# A nanobody interface on a bacterial VOC domain-containing protein

Charged side chains are comfortable in water, and a binder that covers them has to replace the hydrogen bonds it takes away. That is the problem at this site on a bacterial VOC domain-containing protein, where a helix and its neighbouring loops mix acidic residues and lysines with a few hydrophobic groups. The binder is a nanobody (VHH). None of these designs has been made or assayed, so all structures and binding effects are predictions.

Target sequence: MKITTFNPFIASSQPENVIKIFEELGFEKHHTKEGIEIADRKDTVFRMKDANGFYLDVLKSTENITRDISGIRINVDNFEEAYTMLLNKGFKNIYKDETVDTKTSKSAMLESPTGVNIALIQHLK

Starting nanobody: QVQLQESGGGLVQAGGSLRLSCAASGNSDELYRMGWYRQAPGKEREFVAAIRDDGSTSYADSVKGRFTISRDNAKNTVYLQMNSLKPEDTAVYYCASNYLKYWGQGTQVTVSS

The predicted pose of the binder on its target:
Amino acid sequence: MKITTFNPFIASSQPENVIKIFEELGFEKHHTKEGIEIADRKDTVFRMKDANGFYLDVLKSTENITRDISGIRINVDNFEEAYTMLLNKGFKNIYKDETVDTKTSKSAMLESPTGVNIALIQHLK
Amino acid sequence: QVQLQESGGGLVQAGGSLRLSCAASGNSDELYRMGWYRQAPGKEREFVAAIRDDGSTSYADSVKGRFTISRDNAKNTVYLQMNSLKPEDTAVYYCASNYLKYWGQGTQVTVSS
Repeated sequence: MKITTFNPFIASSQPENVIKIFEELGFEKHHTKEGIEIADRKDTVFRMKDANGFYLDVLKSTENITRDISGIRINVDNFEEAYTMLLNKGFKNIYKDETVDTKTSKSAMLESPTGVNIALIQHLK
Repeated sequence: QVQLQESGGGLVQAGGSLRLSCAASGNSDELYRMGWYRQAPGKEREFVAAIRDDGSTSYADSVKGRFTISRDNAKNTVYLQMNSLKPEDTAVYYCASNYLKYWGQGTQVTVSS
């Protein structure tokens, strides 16, 4: 298994506040390529990019969270291998053993026993 | 209340073949995704293969082209056809459902050189 993408993410119930902070730090919304509105769900990812080519993903959380969640987005070429490895290290699925498992992608939000957050994703196309 | 029972393990020579079976019972929500995992002595468990109720499959890189997972939904039974076996395939093989939410007691596979 290989990591194919690595960048920070922040999940927030108030993503506008997070976006404004990072705009002041020199990031810009890059959402025309990667912002996807889900019709029956309002889970939206705002991808931001700075002048040096660094990416940050800001996720609008529809879950009832009391604090913003920050972590690392990791895309891989084999979700099941990576997922099993992280579970062996004590990571747990934040959403009640929920994985998103579709024809085009597999993903999970995982947290270690010490609070390290990983958004694990495989794109299948 | 998922019950998983593995069978078909045994001793086989390198280059040989073996077919594992997993009989499952439980709610269909809890059997949506069935898979095989293995653990060798002194090592962490690892993913081997998985199959969904729609027939789509995934495999660990180390077994692609050698192992085939299949499913009989009428019998709630999942099979792992293991070909071209190597000594490094020696492990206890576990049947599991829903990304390791439920798993069985395991069946020993031993591949001798």

Numbering is sequential along each chain and follows no antibody scheme. Each step modifies the incumbent, the best design up to that point.

In the starting model, the binder's framework lies against the target helix at E80, E81, T84 and N88. Binder R33 in CDR1 and S58 in CDR2 both engage target E80, while binder R52 in CDR2 and Y99 in CDR3 meet the target loop residue D101.

## CDR3 and CDR2 at the helix and its neighbouring loop

Step 1 is L100→Q in CDR3, where the leucine only grazes target T84 and L87. The change is expected to enhance affinity, and this design becomes the incumbent. The glutamine hydrogen-bonds to T84, so an amide probably suits this partly polar stretch of helix better than a loosely placed hydrocarbon. Elsewhere, binder D54 gains a salt bridge to target K103, and binder R45 loses one of its hydrogen bonds to target N88.

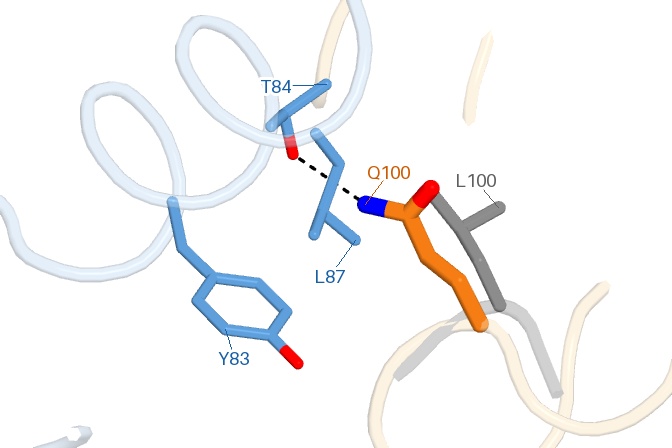
L100→Q beside target Y83, T84 and L87, with the old side chain in gray, the new one in orange and target residues in blue. Here and below, any dashes link polar atoms that lie close in one sampled model; a bond that most other predictions lack is treated as absent in the text.

Step 2, S58→K, replaces the CDR2 serine that hydrogen-bonds to target E80. The predicted effect is strongly negative, and the model no longer places the binder reliably. A lysine might seem a natural partner for a glutamate, but it may be too long for this space, and the target's own K106 is nearby to repel it.

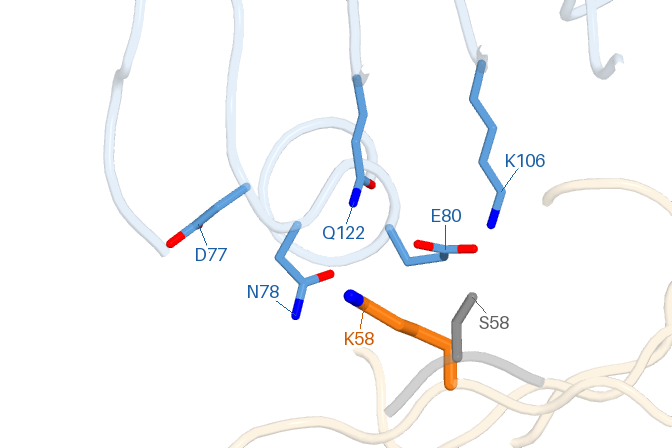
S58→K with target N78, E80 and K106 among the surrounding residues.

Step 3 makes Y99→R in CDR3. The tyrosine rests against target F79, E80, Y83, T99 and D101, and hydrogen-bonds to D101. The variant badly underperforms in silico, with no dependable binding geometry. Arginine could in principle pair with either acid, but it probably cannot replace a rigid ring that fits against several residues while presenting a hydroxyl.

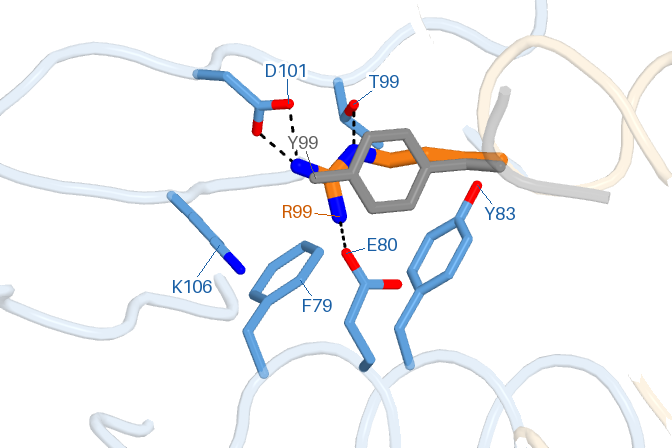
Y99→R amid target F79, E80, Y83, T99, D101 and K106.

Step 4 combines D54→N + Y99→Q, altering the CDR2 aspartate paired with target K103 and the same CDR3 tyrosine. The pair is predicted to weaken binding severely, and the placement of the binder becomes uncertain. Either change could contribute, although the previous step points suspicion at the missing ring. The incumbent still carries only L100→Q.

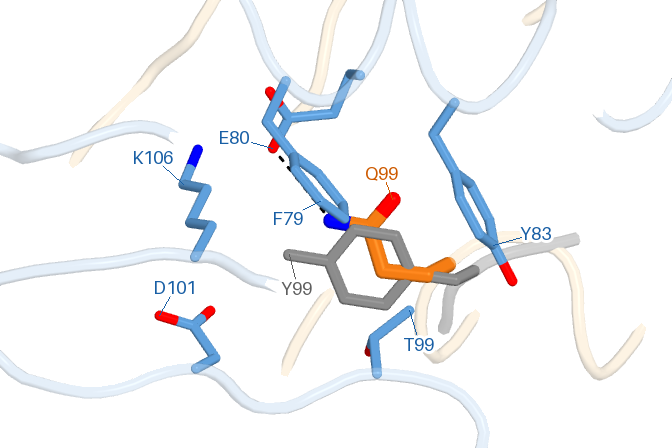
Y99→Q with target F79, E80, Y83, T99, D101 and K106.

## CDR2 between target E80, D101 and K103

In step 5, R52→W + S58→T, the outgoing arginine has a salt bridge to target D101 and a hydrogen bond to its backbone, and the serine bonds to target E80. A large reduction in affinity is expected, and no convincing complex emerges. Tryptophan cannot balance the aspartate's charge, and threonine adds a branch close to E80. Both are plausible costs, and this step cannot separate them.

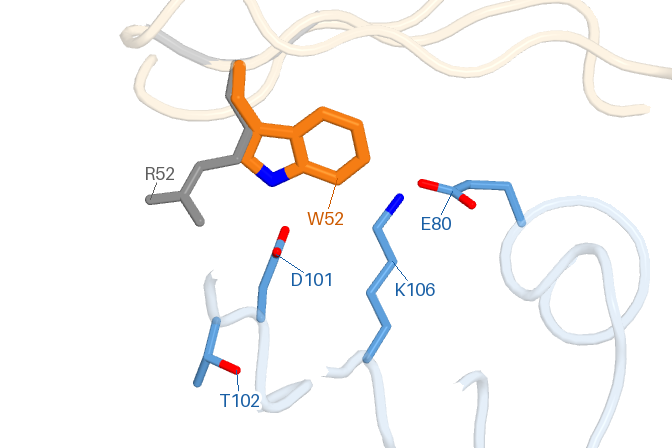
R52→W near target E80, D101, T102 and K106, with the variant laid onto the earlier design's pose.

Step 6, D54→E, lengthens the acid that pairs with target K103. Predicted binding is essentially unchanged, so the incumbent stays. The glutamate makes no lasting contact with the target, which suggests that the salt bridge is worth little. Exposed ion pairs often are, because water solvates both partners well.

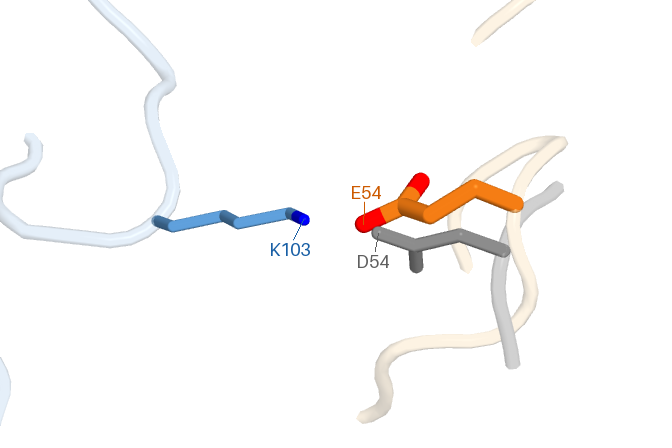
D54→E and target K103.

Step 7 is S58→A + Q100→G, removing the side chains that hydrogen-bond to target E80 and T84, respectively. The variant performs about as well as the incumbent in silico and is not kept. The alanine lightly brushes target E80 and K106, and the glycine has no persistent contact. Binder D61 gains a hydrogen bond to target N78, while the bridge from binder D54 to target K103 disappears. Neither deleted hydrogen bond seems indispensable, though gains and losses may be cancelling.

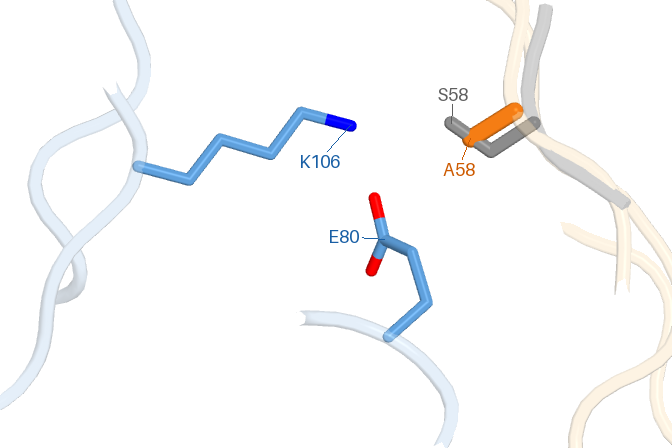
S58→A beside target E80 and K106.

Step 8, D54→L + S58→Y, again replaces the binder's partners for target K103 and E80. The predicted effect is heavily negative, and the model cannot settle on a bound arrangement. Since the K103 bridge appears dispensable, crowding by the tyrosine is the likelier cause, but an exposed leucine may also play a part.

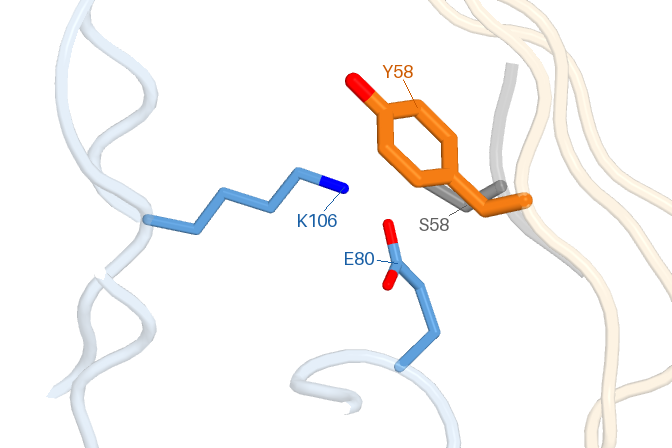
S58→Y beside target E80 and K106.

## CDR1 and CDR2 around target E80

Step 9 pairs R33→Y + S58→A. Both old residues engage target E80, the CDR1 arginine through packing and a salt bridge and the serine through a hydrogen bond. The combination is predicted to strengthen binding, and both changes enter the incumbent.

The tyrosine lies against E80 and hydrogen-bonds to it, while the alanine just reaches target E80 and K106. Binder R52 loses its hydrogen bond to the target D101 backbone, and binder Y99 its contact with target Y83. A polar ring may cover the glutamate more effectively than a flexible arginine does. The neutral result in step 7 hints that the tyrosine matters more than the alanine, but neither is tested alone.

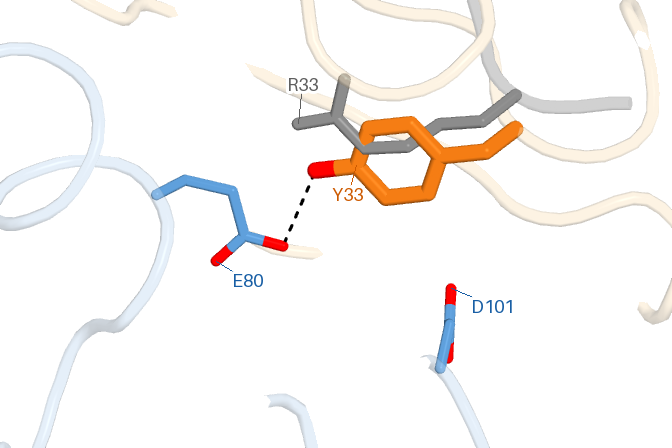
R33→Y with target E80 and D101.

Step 10 is D54→N + A58→I, at the aspartate bridging to target K103 and the alanine at the edge of target E80 and K106. It underperforms in silico and is set aside. The asparagine holds no stable contact, and the isoleucine presses against target N78 and E80. Added contact need not help: a branched hydrocarbon may shield these polar groups from water without offering a hydrogen bond. The lost charge at binder position 54 could contribute too.

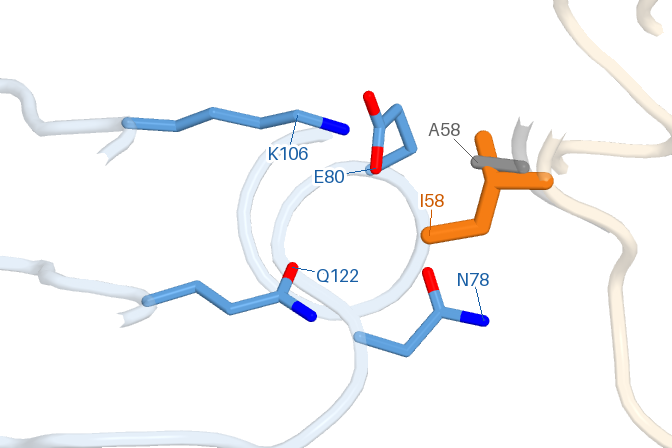
A58→I among target N78, E80, K106 and Q122.

Step 11, Y33→R + Q100→L, restores two starting residues. It removes the tyrosine bonded to target E80 and the glutamine that bonds to target T84 and now also rests on L87. The reversion is expected to reduce affinity and is not adopted. The arginine regains its salt bridge to E80, and the leucine only skims L87. Contacts also return elsewhere, from binder Y37, R52 and Y99 to target T84, D101 and Y83, respectively. These apparently do not make up for the two lost side chains, in agreement with steps 1 and 9.

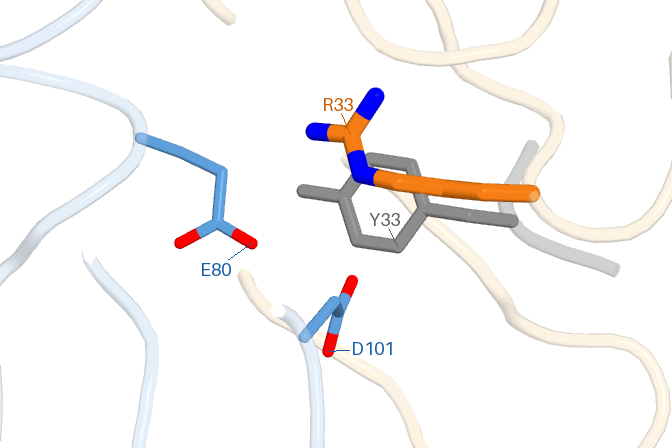
Y33→R with target E80 and D101.

Step 12 makes Y33→R + A58→Y, exchanging the ring on target E80 and the alanine that lightly contacts target E80 and K106. Here the predicted effect is sharply negative. The arginine pairs with E80 but also sits near the like charge of K106, and the new tyrosine leans on K106. Charge repulsion and excess bulk are both plausible, the latter echoing steps 2 and 8.

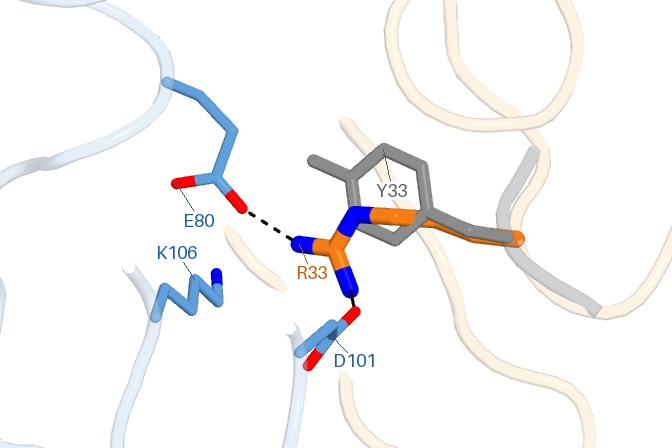
Y33→R with target E80, D101 and K106.

Step 13, Y33→A + A58→G, shrinks the same two neighbours of target E80. This is predicted to weaken binding, so the incumbent holds. Neither new residue keeps a steady contact, although binder A50 now meets E80. Binder D54, A60 and Q100 lose contacts with target K103, E81 and L87, respectively. Removing the ring probably leaves E80 without a good partner, and glycine may loosen CDR2.

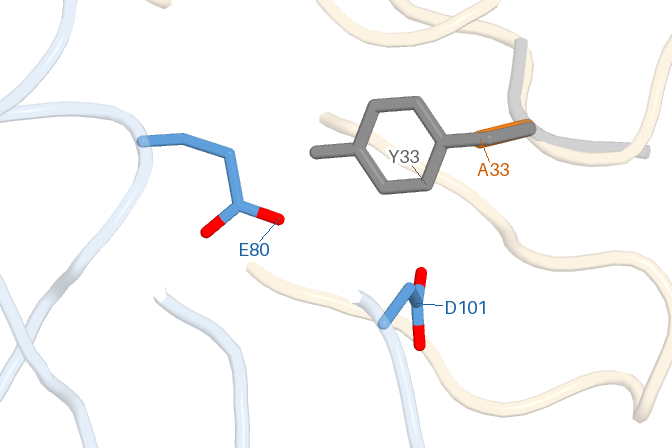
Y33→A with target E80 and D101.

## The surface spanning target D101 and E80

Step 14 is Y32→V + Y99→E. Binder Y32 in CDR1 lies against target D101, while binder Y99 contacts target F79, T99 and D101 and hydrogen-bonds to the last of these. The pair is expected to reduce affinity greatly, and it yields no trustworthy docked structure. The valine's share is unknown, but the glutamate both removes the ring and brings a negative charge toward D101, which is probably costly.

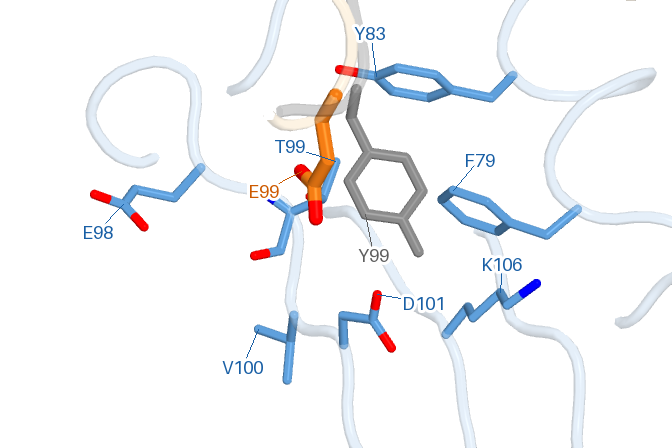
Y99→E near target F79, Y83, T99, D101 and K106, with the variant laid onto the earlier design's pose.

Step 15, Y32→R + Y33→H, changes the adjacent CDR1 tyrosines, one resting on target D101 and the other covering and hydrogen-bonding to target E80. The variant outperforms in silico and becomes the incumbent.

The histidine keeps both kinds of interaction with E80, while the arginine makes only slight contact with D101. Binder F47 gains contact with target T84, and binder A50 with E80. The bridge from binder D54 to target K103 goes, as do a contact from binder A60 and a backbone hydrogen bond from binder D61, both to target E81. A smaller ring may let the binder settle closer, and the arginine may complement the acidic surface from a distance. The contacts do not show which change is responsible.

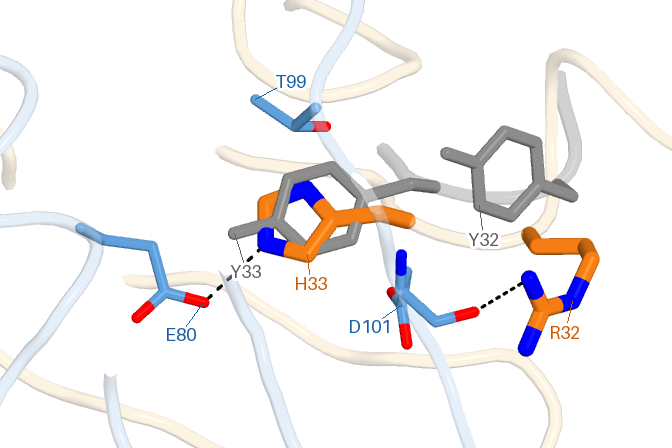
Y32→R + Y33→H with target E80, T99 and D101.

Step 16 is A50→P, at the CDR2 alanine that now sits against target E80. It is predicted to weaken binding drastically, leaving the binder's position unresolved, and is discarded. Proline lacks a backbone NH and restricts the chain's geometry, so it may distort the strand supporting this face of the nanobody.

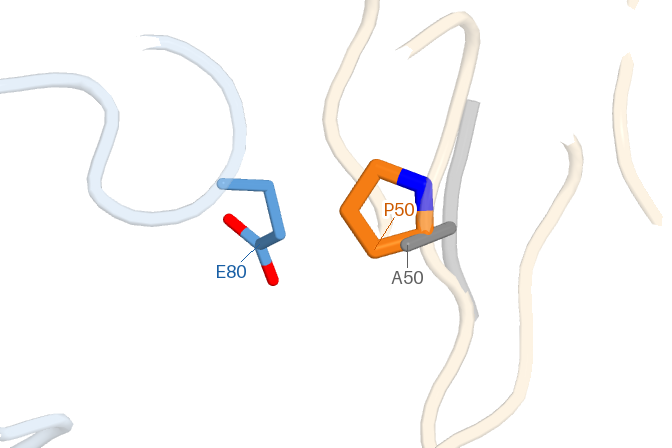
A50→P beside target E80, with the variant laid onto the earlier design's pose.

## The assembled interface

The best design overall comes from step 15 and differs from the start by Y32→R + R33→H + S58→A + L100→Q. It far outperforms the starting nanobody in silico, and its interface is modelled with confidence.

Final nanobody: QVQLQESGGGLVQAGGSLRLSCAASGNSDELRHMGWYRQAPGKEREFVAAIRDDGSTAYADSVKGRFTISRDNAKNTVYLQMNSLKPEDTAVYYCASNYQKYWGQGTQVTVSS

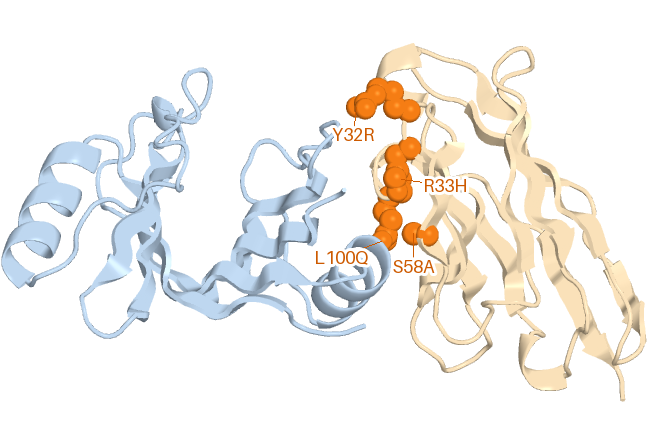
The final complex, with the target in pale blue, the binder in pale orange and the side chains that differ from the start as orange spheres.

## What this target wants

The predictions favor a binder organised around target E80 and D101. At binder position 33 they favor a polar ring, histidine or tyrosine, that covers E80 and hydrogen-bonds to it, with binder F47 and A50 packed alongside. They favor keeping binder Y99, which spans target F79, E80, T99, D101 and K106, and binder R52, which pairs with target D101 and bonds to the T102 backbone. The evidence for R52, like that for R32, comes only from paired changes.

Along the helix, glutamine is predicted to serve better than leucine at binder position 100, facing target T84 and L87, although glycine appears tolerable. Binder E44 and R45 against target N88, and the binder Y59 backbone against target N78, are untested contacts present in both the starting and final models.

Binder position 58 does best with a small residue, alanine or serine, and the salt bridge from binder position 54 looks optional. The predictions argue against long, branched or aromatic side chains at 58, against trading the ring at 99 for a flexible polar or charged group, and against proline at 50. Although the site is acidic, they give no support to simply placing a positive charge beside each carboxylate.